# Nanobody substitutions at the surface of a CGNR zinc finger protein

The nanobody covered a patch of helices and loops on a zinc finger CGNR domain-containing protein from Amycolatopsis. This surface mixed aspartates and arginines with several aromatic side chains.

Target sequence: MTWEKDRPAAAEFHRVPAPLVPVFDFVNTLDARSFGGRSTSDDLADWLGEHTEDEAALAVRLRTALRQLTEANRDGTTKNPAGFAALAAELPLEARVRGLAPVDGGCRGRLEELLASVVIATADGSWARMKTCGAPDCQWVFYDHSKPRNARWCSTAGCGNRMKTRAYRARG

Starting nanobody sequence: QLQLVESGGGLVQAGGSMRLSCAASGTYSFSKMGWHRQAPGKQRELVAKIFYGVTKYDDSVKGRFTISRDNTKNTVYLQMNSLKVEDTAVYYCAARLRGPGAEDYWGQGTQVTVSS

Computed backbone of the complex, before any changes:
Amino acid sequence: MTWEKDRPAAAEFHRVPAPLVPVFDFVNTLDARSFGGRSTSDDLADWLGEHTEDEAALAVRLRTALRQLTEANRDGTTKNPAGFAALAAELPLEARVRGLAPVDGGCRGRLEELLASVVIATADGSWARMKTCGAPDCQWVFYDHSKPRNARWCSTAGCGNRMKTRAYRARG
Amino acid sequence: QLQLVESGGGLVQAGGSMRLSCAASGTYSFSKMGWHRQAPGKQRELVAKIFYGVTKYDDSVKGRFTISRDNTKNTVYLQMNSLKVEDTAVYYCAARLRGPGAEDYWGQGTQVTVSS
Repeated sequence: MTWEKDRPAAAEFHRVPAPLVPVFDFVNTLDARSFGGRSTSDDLADWLGEHTEDEAALAVRLRTALRQLTEANRDGTTKNPAGFAALAAELPLEARVRGLAPVDGGCRGRLEELLASVVIATADGSWARMKTCGAPDCQWVFYDHSKPRNARWCSTAGCGNRMKTRAYRARG
Repeated sequence: QLQLVESGGGLVQAGGSMRLSCAASGTYSFSKMGWHRQAPGKQRELVAKIFYGVTKYDDSVKGRFTISRDNTKNTVYLQMNSLKVEDTAVYYCAARLRGPGAEDYWGQGTQVTVSS
């Protein structure tokens, strides 16, 4: 009896670096993909679990700000989200020898850990690879593993081909 | 090829306990793993999930069922205690792949029958 060997490439495919996995999950709680008969959805409440109204509001603001940054990363721009400094002031961090630590516990502390991860990833250059898919009906956030750091689609075989096909037909 | 395989189902007396397991093939990474169930003639319903590190339970099972995950074995478990006849259903494992496309995958199901 032989197990079929058919998914090693998929298993190794496009992994988000471990420190950015929580950020990847958080920003993609908003699922705006509407192609192929999909409906948009928002899992932020599931991500939050037990939380206060203030924590929910902070989470929405942080997700919006982070998605603006991943759009900027895709587009090769350095535009800061409006109000980011005020938002960051509400998510305090403590410096440590090996990184940044949250000040608060619970849900707010989880948001602080996300910001810490983004700050560290910005400093090591990996944050620039977190990008919003360029397809208007997708906008899934992905990690760009390409050597030239120029991917615009969450998947070349998926959204890349779909957008090339759409552009070809629109010219005709 | 990603496969989700449930095990641990069977027949149990009311008041008893049972543990379901679901193993994912390969070395995939998931943002969500959980359990749904479908009783005869009813729609499939959520039982429990681990989503973004947060556990959630349907109200009908809170305090009786516990979901847990072993990332080293890529396996999710459902510990079911104080079982009731109304827990009788086919139980399905579900997982959301963390990669491009973020597709949901389902197992084939395992029967749980609770006798009075």

All structures and effects on binding were computed, not measured. Residues were numbered sequentially along each chain, not by an antibody scheme. Each trial altered the working design, the best nanobody up to that point, within its binding loops CDR1, CDR2 and CDR3.

Trial 1. Thr27Ile replaced a CDR1 residue that had no steady contact with the target. The modelled interface was essentially unchanged, and threonine was kept. The pose shifted and the backbone of binder Ala102 gained a hydrogen bond to target Arg33, but isoleucine found no lasting partner, which probably left its added hydrophobic surface unused.

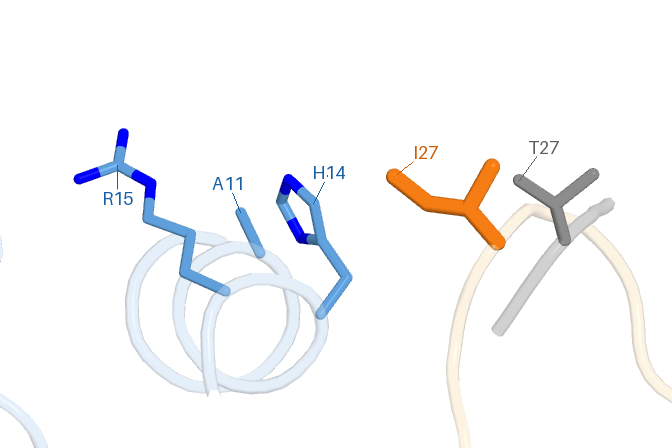
Thr27Ile near target Ala11, His14 and Arg15, with the old side chain gray, the new one orange and target residues blue. Here and below, any dashes link polar atoms that lie close in one sampled model; a bond that most other predictions lack is treated as absent in the text.

Trial 2. Pro100Val changed a CDR3 proline that only grazed target Cys154. The modelled interface deteriorated, so proline stayed. The variant could not be placed reliably on the target. So light a contact hardly explained this, and the proline ring may have mattered by restraining the loop.

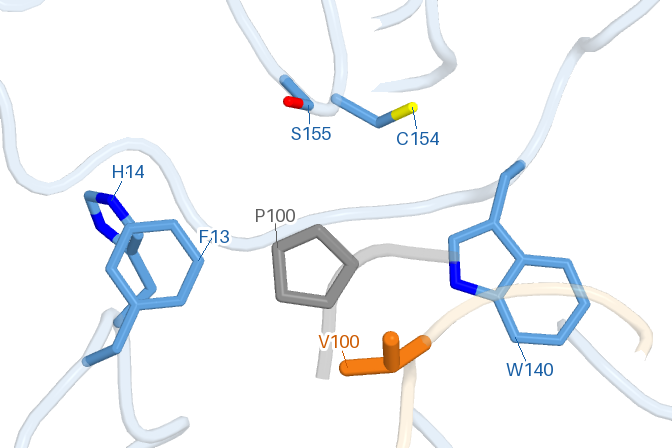
Pro100Val laid onto the earlier pose, with target Trp140, Cys154 and Ser155.

Trial 3. In CDR2, Phe51Arg replaced a ring that lay against target Asp46. The modelled interface held level, and phenylalanine was retained. In a shifted pose, the arginine formed salt bridges with target Asp43 and Asp46, and binder Tyr52 reached Asp46. Binder Arg96, however, lost its bridge to Asp43, so the gains and the loss may have cancelled.

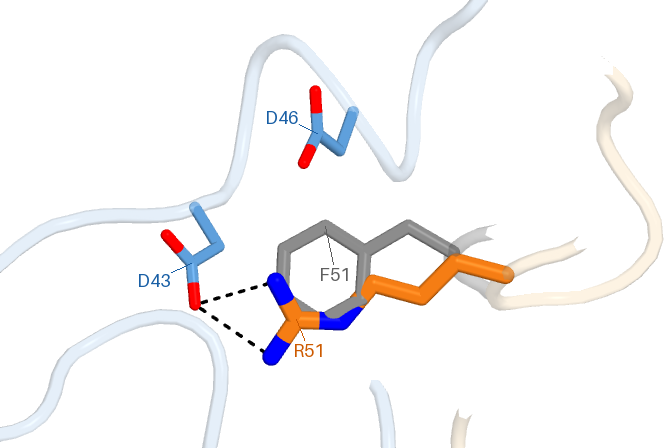
Phe51Arg beside target Asp43 and Asp46.

Trial 4. Arg98Lys altered a CDR3 residue that rested on target Val21, Phe24 and Asp25 and formed a salt bridge with that aspartate. The modelled interface deteriorated sharply, and the substitution was dropped. No dependable pose emerged. Lysine preserved the charge, suggesting that the site also needed arginine's flat guanidinium group, which can lie against a ring while hydrogen bonding to a carboxylate.

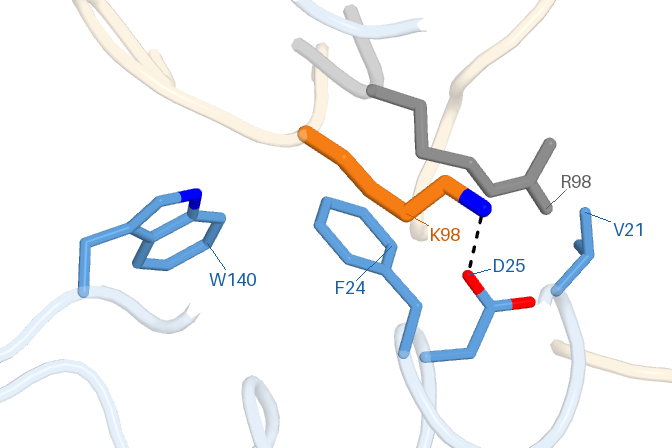
Arg98Lys with target Val21, Phe24, Asp25 and Trp140.

Trial 5. Arg98His exchanged the same arginine, the partner of target Asp25, for a compact ring. A large deterioration of the modelled interface followed, and arginine remained. The variant's placement was uncertain. Histidine, being shorter and mostly uncharged, probably could neither span the patch nor supply the salt bridge.

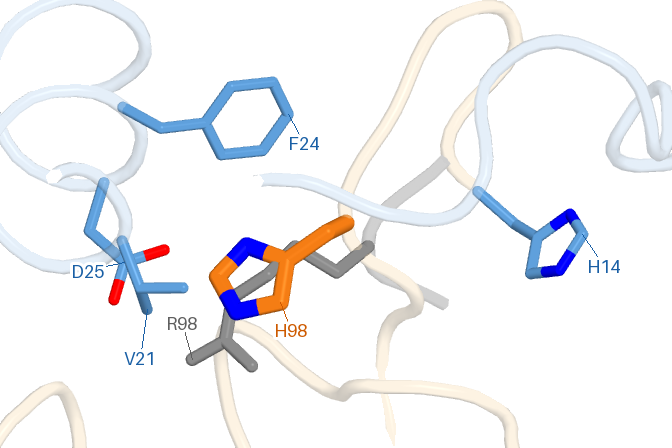
Arg98His with target His14, Val21, Phe24 and Asp25.

Trial 6. Gly99Arg added a long side chain where CDR3 had only brushed target Trp140. The modelled interface improved, and the variant became the working design. The arginine settled against target Phe13 and, as the pose shifted, binder Tyr52 met target Asp43. Added contact surface, or added positive charge near an aspartate-rich site, may have contributed.

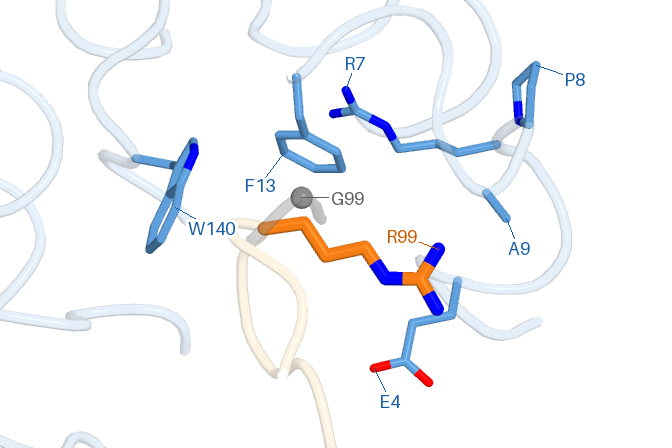
Gly99Arg with the old binder laid onto the new pose, near target Glu4, Arg7, Phe13 and Trp140.

Trial 7. Tyr28Arg replaced a CDR1 ring that leaned on target Ala10. The modelled interface deteriorated severely, and tyrosine was kept. No reliable binding arrangement was found. A flexible, charged side chain was probably a poor substitute for a ring beside the alanine's nonpolar methyl group.

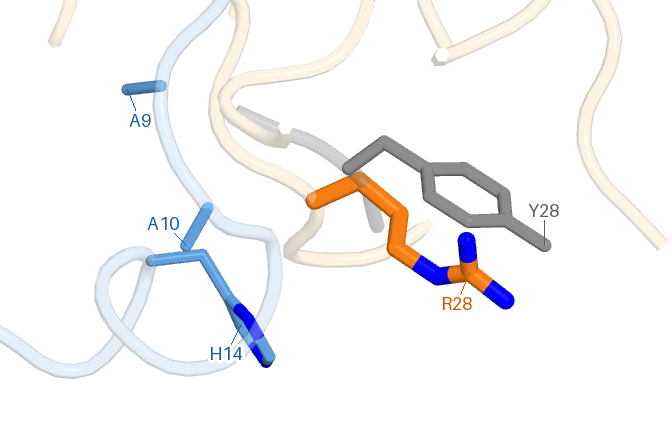
Tyr28Arg near target Ala9, Ala10 and His14.

Trial 8. Phe51Lys changed the CDR2 phenylalanine, which now touched both target Asp43 and Asp46. This made little difference to the modelled interface, and the working design stood. Lysine formed salt bridges with both aspartates. As with arginine at this position, ion pairing seemed only to repay the loss of the ring, perhaps because charged groups must shed water to pair.

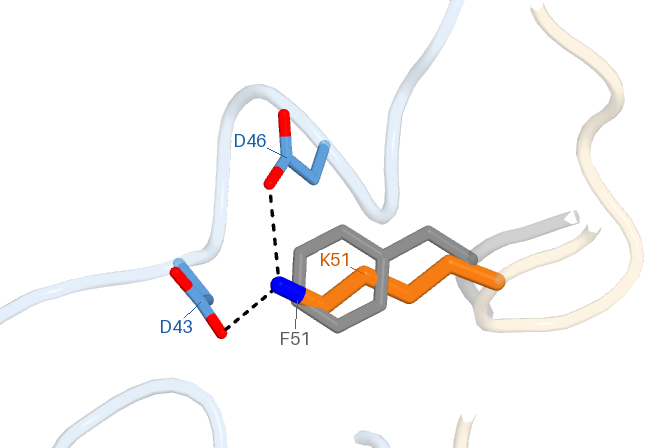
Phe51Lys beside target Asp43 and Asp46.

Trial 9. Arg98Lys was tested with binder Arg99 alongside, replacing an arginine that contacted target Phe24 and paired with Asp25. The modelled interface deteriorated steeply, and lysine was rejected. The variant had no well-defined pose, suggesting that a neighbouring arginine could not take over the role of position 98.

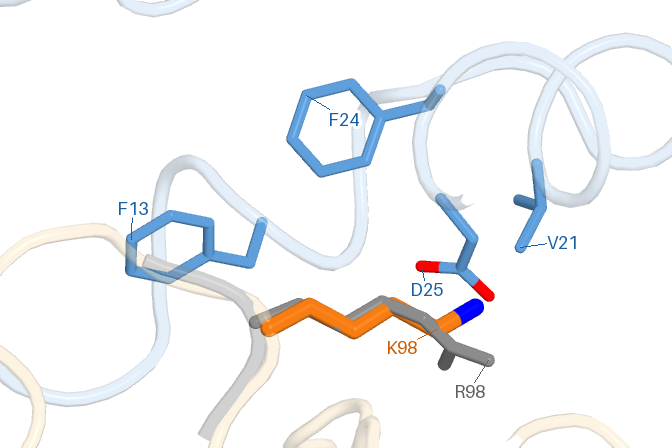
Arg98Lys laid onto the earlier pose, with target Phe13, Val21, Phe24 and Asp25.

Trial 10. Thr27Asn/Leu97Pro/Arg99Lys changed CDR1 and CDR3 together. The threonine had skimmed target Ala10 and His14, the leucine had no stable contact, and the arginine had rested on target Phe13. The modelled interface improved, and all three substitutions were carried forward. Binder Asn27 lay against target Ala10, Pro97 had no steady partner, and Lys99 lightly touched target Glu12 and Trp140, while binder Arg98 gained contact with Phe13. Closer CDR1 packing or a stiffer CDR3 could have helped, but no single substitution could be credited.

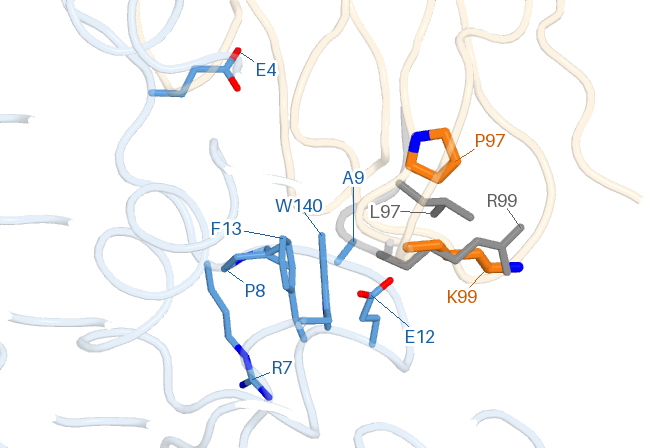
Arg99Lys and Leu97Pro with target Glu12, Phe13 and Trp140.

Trial 11. Lys99Arg restored arginine in place of the lysine that grazed target Glu12 and Trp140. The modelled interface stayed about the same, so lysine remained. Arginine again lay on target Phe13, apparently with no net benefit. Either long, basic residue seemed to serve, which pointed to position 27, position 97 or both as the source of the preceding gain.

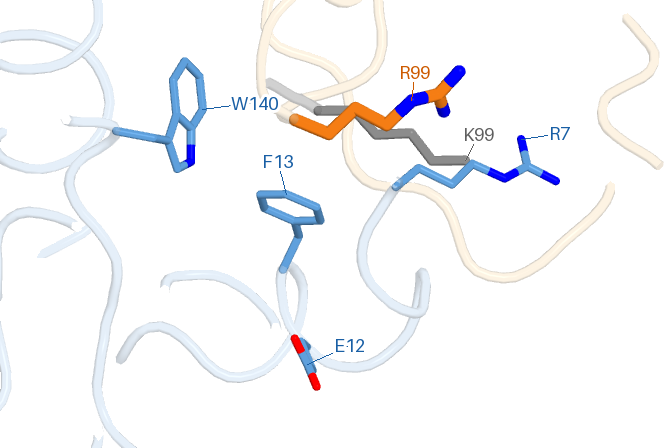
Lys99Arg with target Arg7, Glu12, Phe13 and Trp140.

Trial 12. Ser29Arg enlarged a small CDR1 residue that sat against target Phe13. The modelled interface deteriorated greatly, and serine stayed. The nanobody could no longer be positioned with confidence, possibly because there was too little room for arginine beside the target ring.

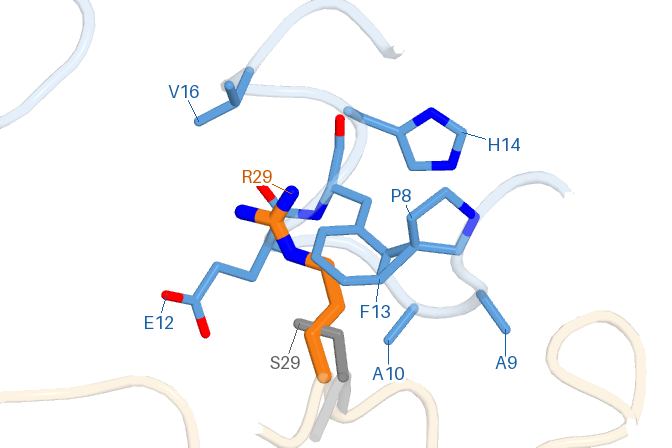
Ser29Arg laid onto the earlier pose, near target Ala10, Glu12, Phe13 and His14.

Trial 13. Ser29His/Lys49His/Gly101Met involved all three loops. The serine had contacted target Phe13, the lysine had a salt bridge to target Asp46, and the glycine backbone had a hydrogen bond to target Asp31. Together the substitutions caused a large deterioration of the modelled interface, and none was kept. In a shifted pose, His29 met target Trp3 and Phe13, His49 touched Asp46 without a salt bridge, and Met101 lay on target Phe35. Binder Arg98 gained target Val21, but binder Tyr52 lost Asp43, and binder Pro100 lost its packing and hydrogen bond with target Arg33. The new packing apparently failed to replace the polar bonds, although the individual effects could not be separated.

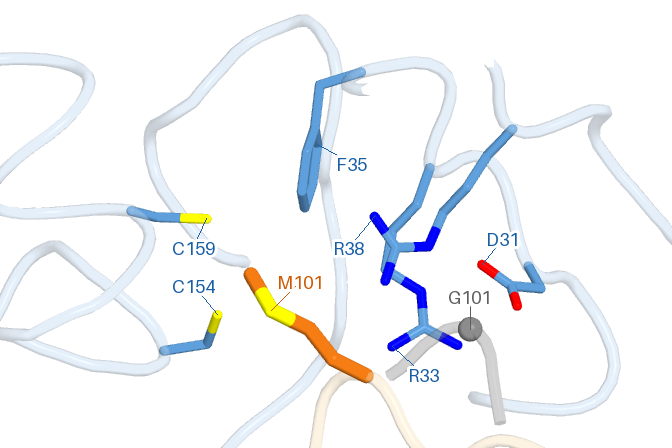
Gly101Met with target Asp31, Arg33, Phe35 and Arg38.

Trial 14. Tyr52Gly removed the side chain of a CDR2 residue that contacted target Asp25, Thr29, Asp43 and Trp47 and made a backbone hydrogen bond to target Arg110. The modelled interface improved, and glycine entered the working design. It made no steady contact itself, but the pose shifted. Binder Lys32 gained salt bridges to target Asp43 and Asp46, binder Phe51 traded Asp43 for Asp25, and binder Pro100 lost its packing against target Arg33. Despite its own contacts, the bulky tyrosine may have kept other residues from better ones.

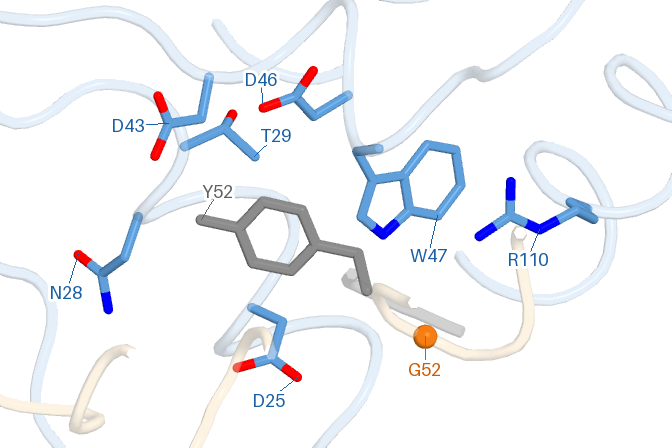
Tyr52Gly with target Asp25, Thr29, Asp43, Asp46, Trp47 and Arg110.

Trial 15. Gly101Ser altered a CDR3 glycine whose backbone hydrogen bonded to target Asp31 and Arg38. The modelled interface deteriorated, and glycine was retained. Serine lost those bonds and only brushed target Arg33 and Arg38, although binder Asn27 reached target Phe13 and the binder Gly52 backbone bonded to target Arg110. Even a small side chain probably hindered the loop's close approach.

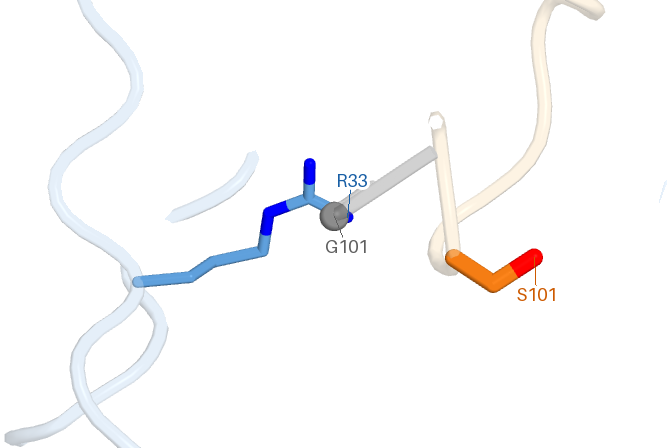
Gly101Ser near target Arg33, with the old binder laid onto the new pose.

Trial 16. Phe51Ile replaced the CDR2 ring, by now seated against target Asp25, Thr29, Asp46 and Trp47. The result was a severe deterioration of the modelled interface, and phenylalanine stayed. Isoleucine reached only Asp46 and Trp47. As the pose moved, binder Gly52 gained a backbone hydrogen bond to target Arg110, but binder Lys32 lost its bridge to Asp46. Isoleucine likely lacked the ring's reach and, unlike arginine or lysine earlier, offered no compensating charge.

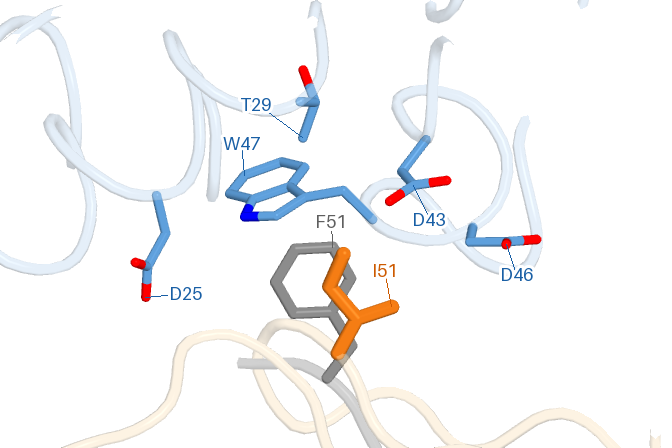
Phe51Ile with target Asp25, Thr29, Asp43, Asp46 and Trp47.

Trial 17. Arg98Lys was applied to the current working design, where the arginine lay across target Phe13 and Phe24 and paired with Asp25. The modelled interface deteriorated sharply, leaving arginine in place. No trustworthy pose was obtained, so the additional salt bridges elsewhere had apparently not made the guanidinium group dispensable.

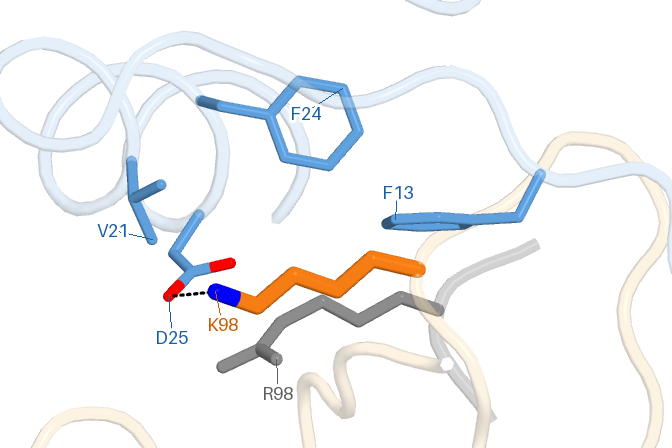
Arg98Lys with target Phe13, Val21, Phe24 and Asp25.

Trial 18. Arg98Val put a short, nonpolar residue at the same contact with target Phe13, Phe24 and Asp25. The modelled interface deteriorated heavily, and valine was not adopted. Its pose remained uncertain. Valine could not pair with the aspartate and was probably too short to reach the rings.

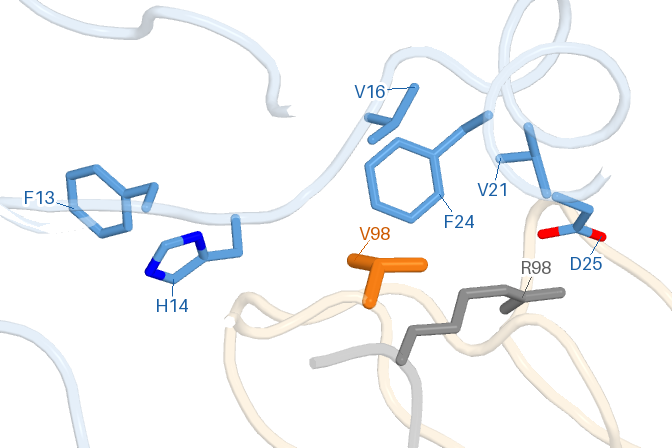
Arg98Val with target Phe13, Val21, Phe24 and Asp25.

The best design overall came from trial 14 and carried Thr27Asn/Tyr52Gly/Leu97Pro/Gly99Lys. Its modelled interface was greatly improved over the start and was predicted with confidence.

Final nanobody sequence: QLQLVESGGGLVQAGGSMRLSCAASGNYSFSKMGWHRQAPGKQRELVAKIFGGVTKYDDSVKGRFTISRDNTKNTVYLQMNSLKVEDTAVYYCAARPRKPGAEDYWGQGTQVTVSS

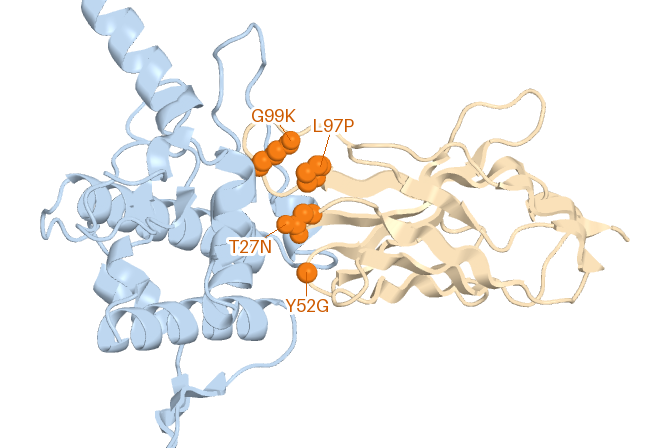
The final complex, with the target pale blue, the binder pale orange and side chains that differ from the start as orange spheres.

Against this target, the predictions most consistently favored arginine at binder position 98, paired with target Asp25 and lying against Phe13 and Phe24. They also favored basic residues around target Asp43 and Asp46, supplied by binder Lys32, Lys49 and Arg96. Nearby, phenylalanine at position 51 covered target Asp25, Thr29, Asp46 and Trp47, with glycine preferred to tyrosine beside it at 52.

In CDR3, position 99 accepted lysine or arginine. Binder Pro100 and Gly101 offered backbone hydrogen bonds, the first to target Arg33 and the second to Asp31 and Arg38, while binder Glu103 paired with Arg38. In CDR1, the favored design had the Asn27 backbone bonded to target His14, tyrosine at 28, and a small serine at 29 against target Phe13. The predictions argued against lysine, histidine or valine at binder position 98, arginine at 28 or 29, isoleucine at 51, valine at 100, and even a side chain as small as serine's at 101.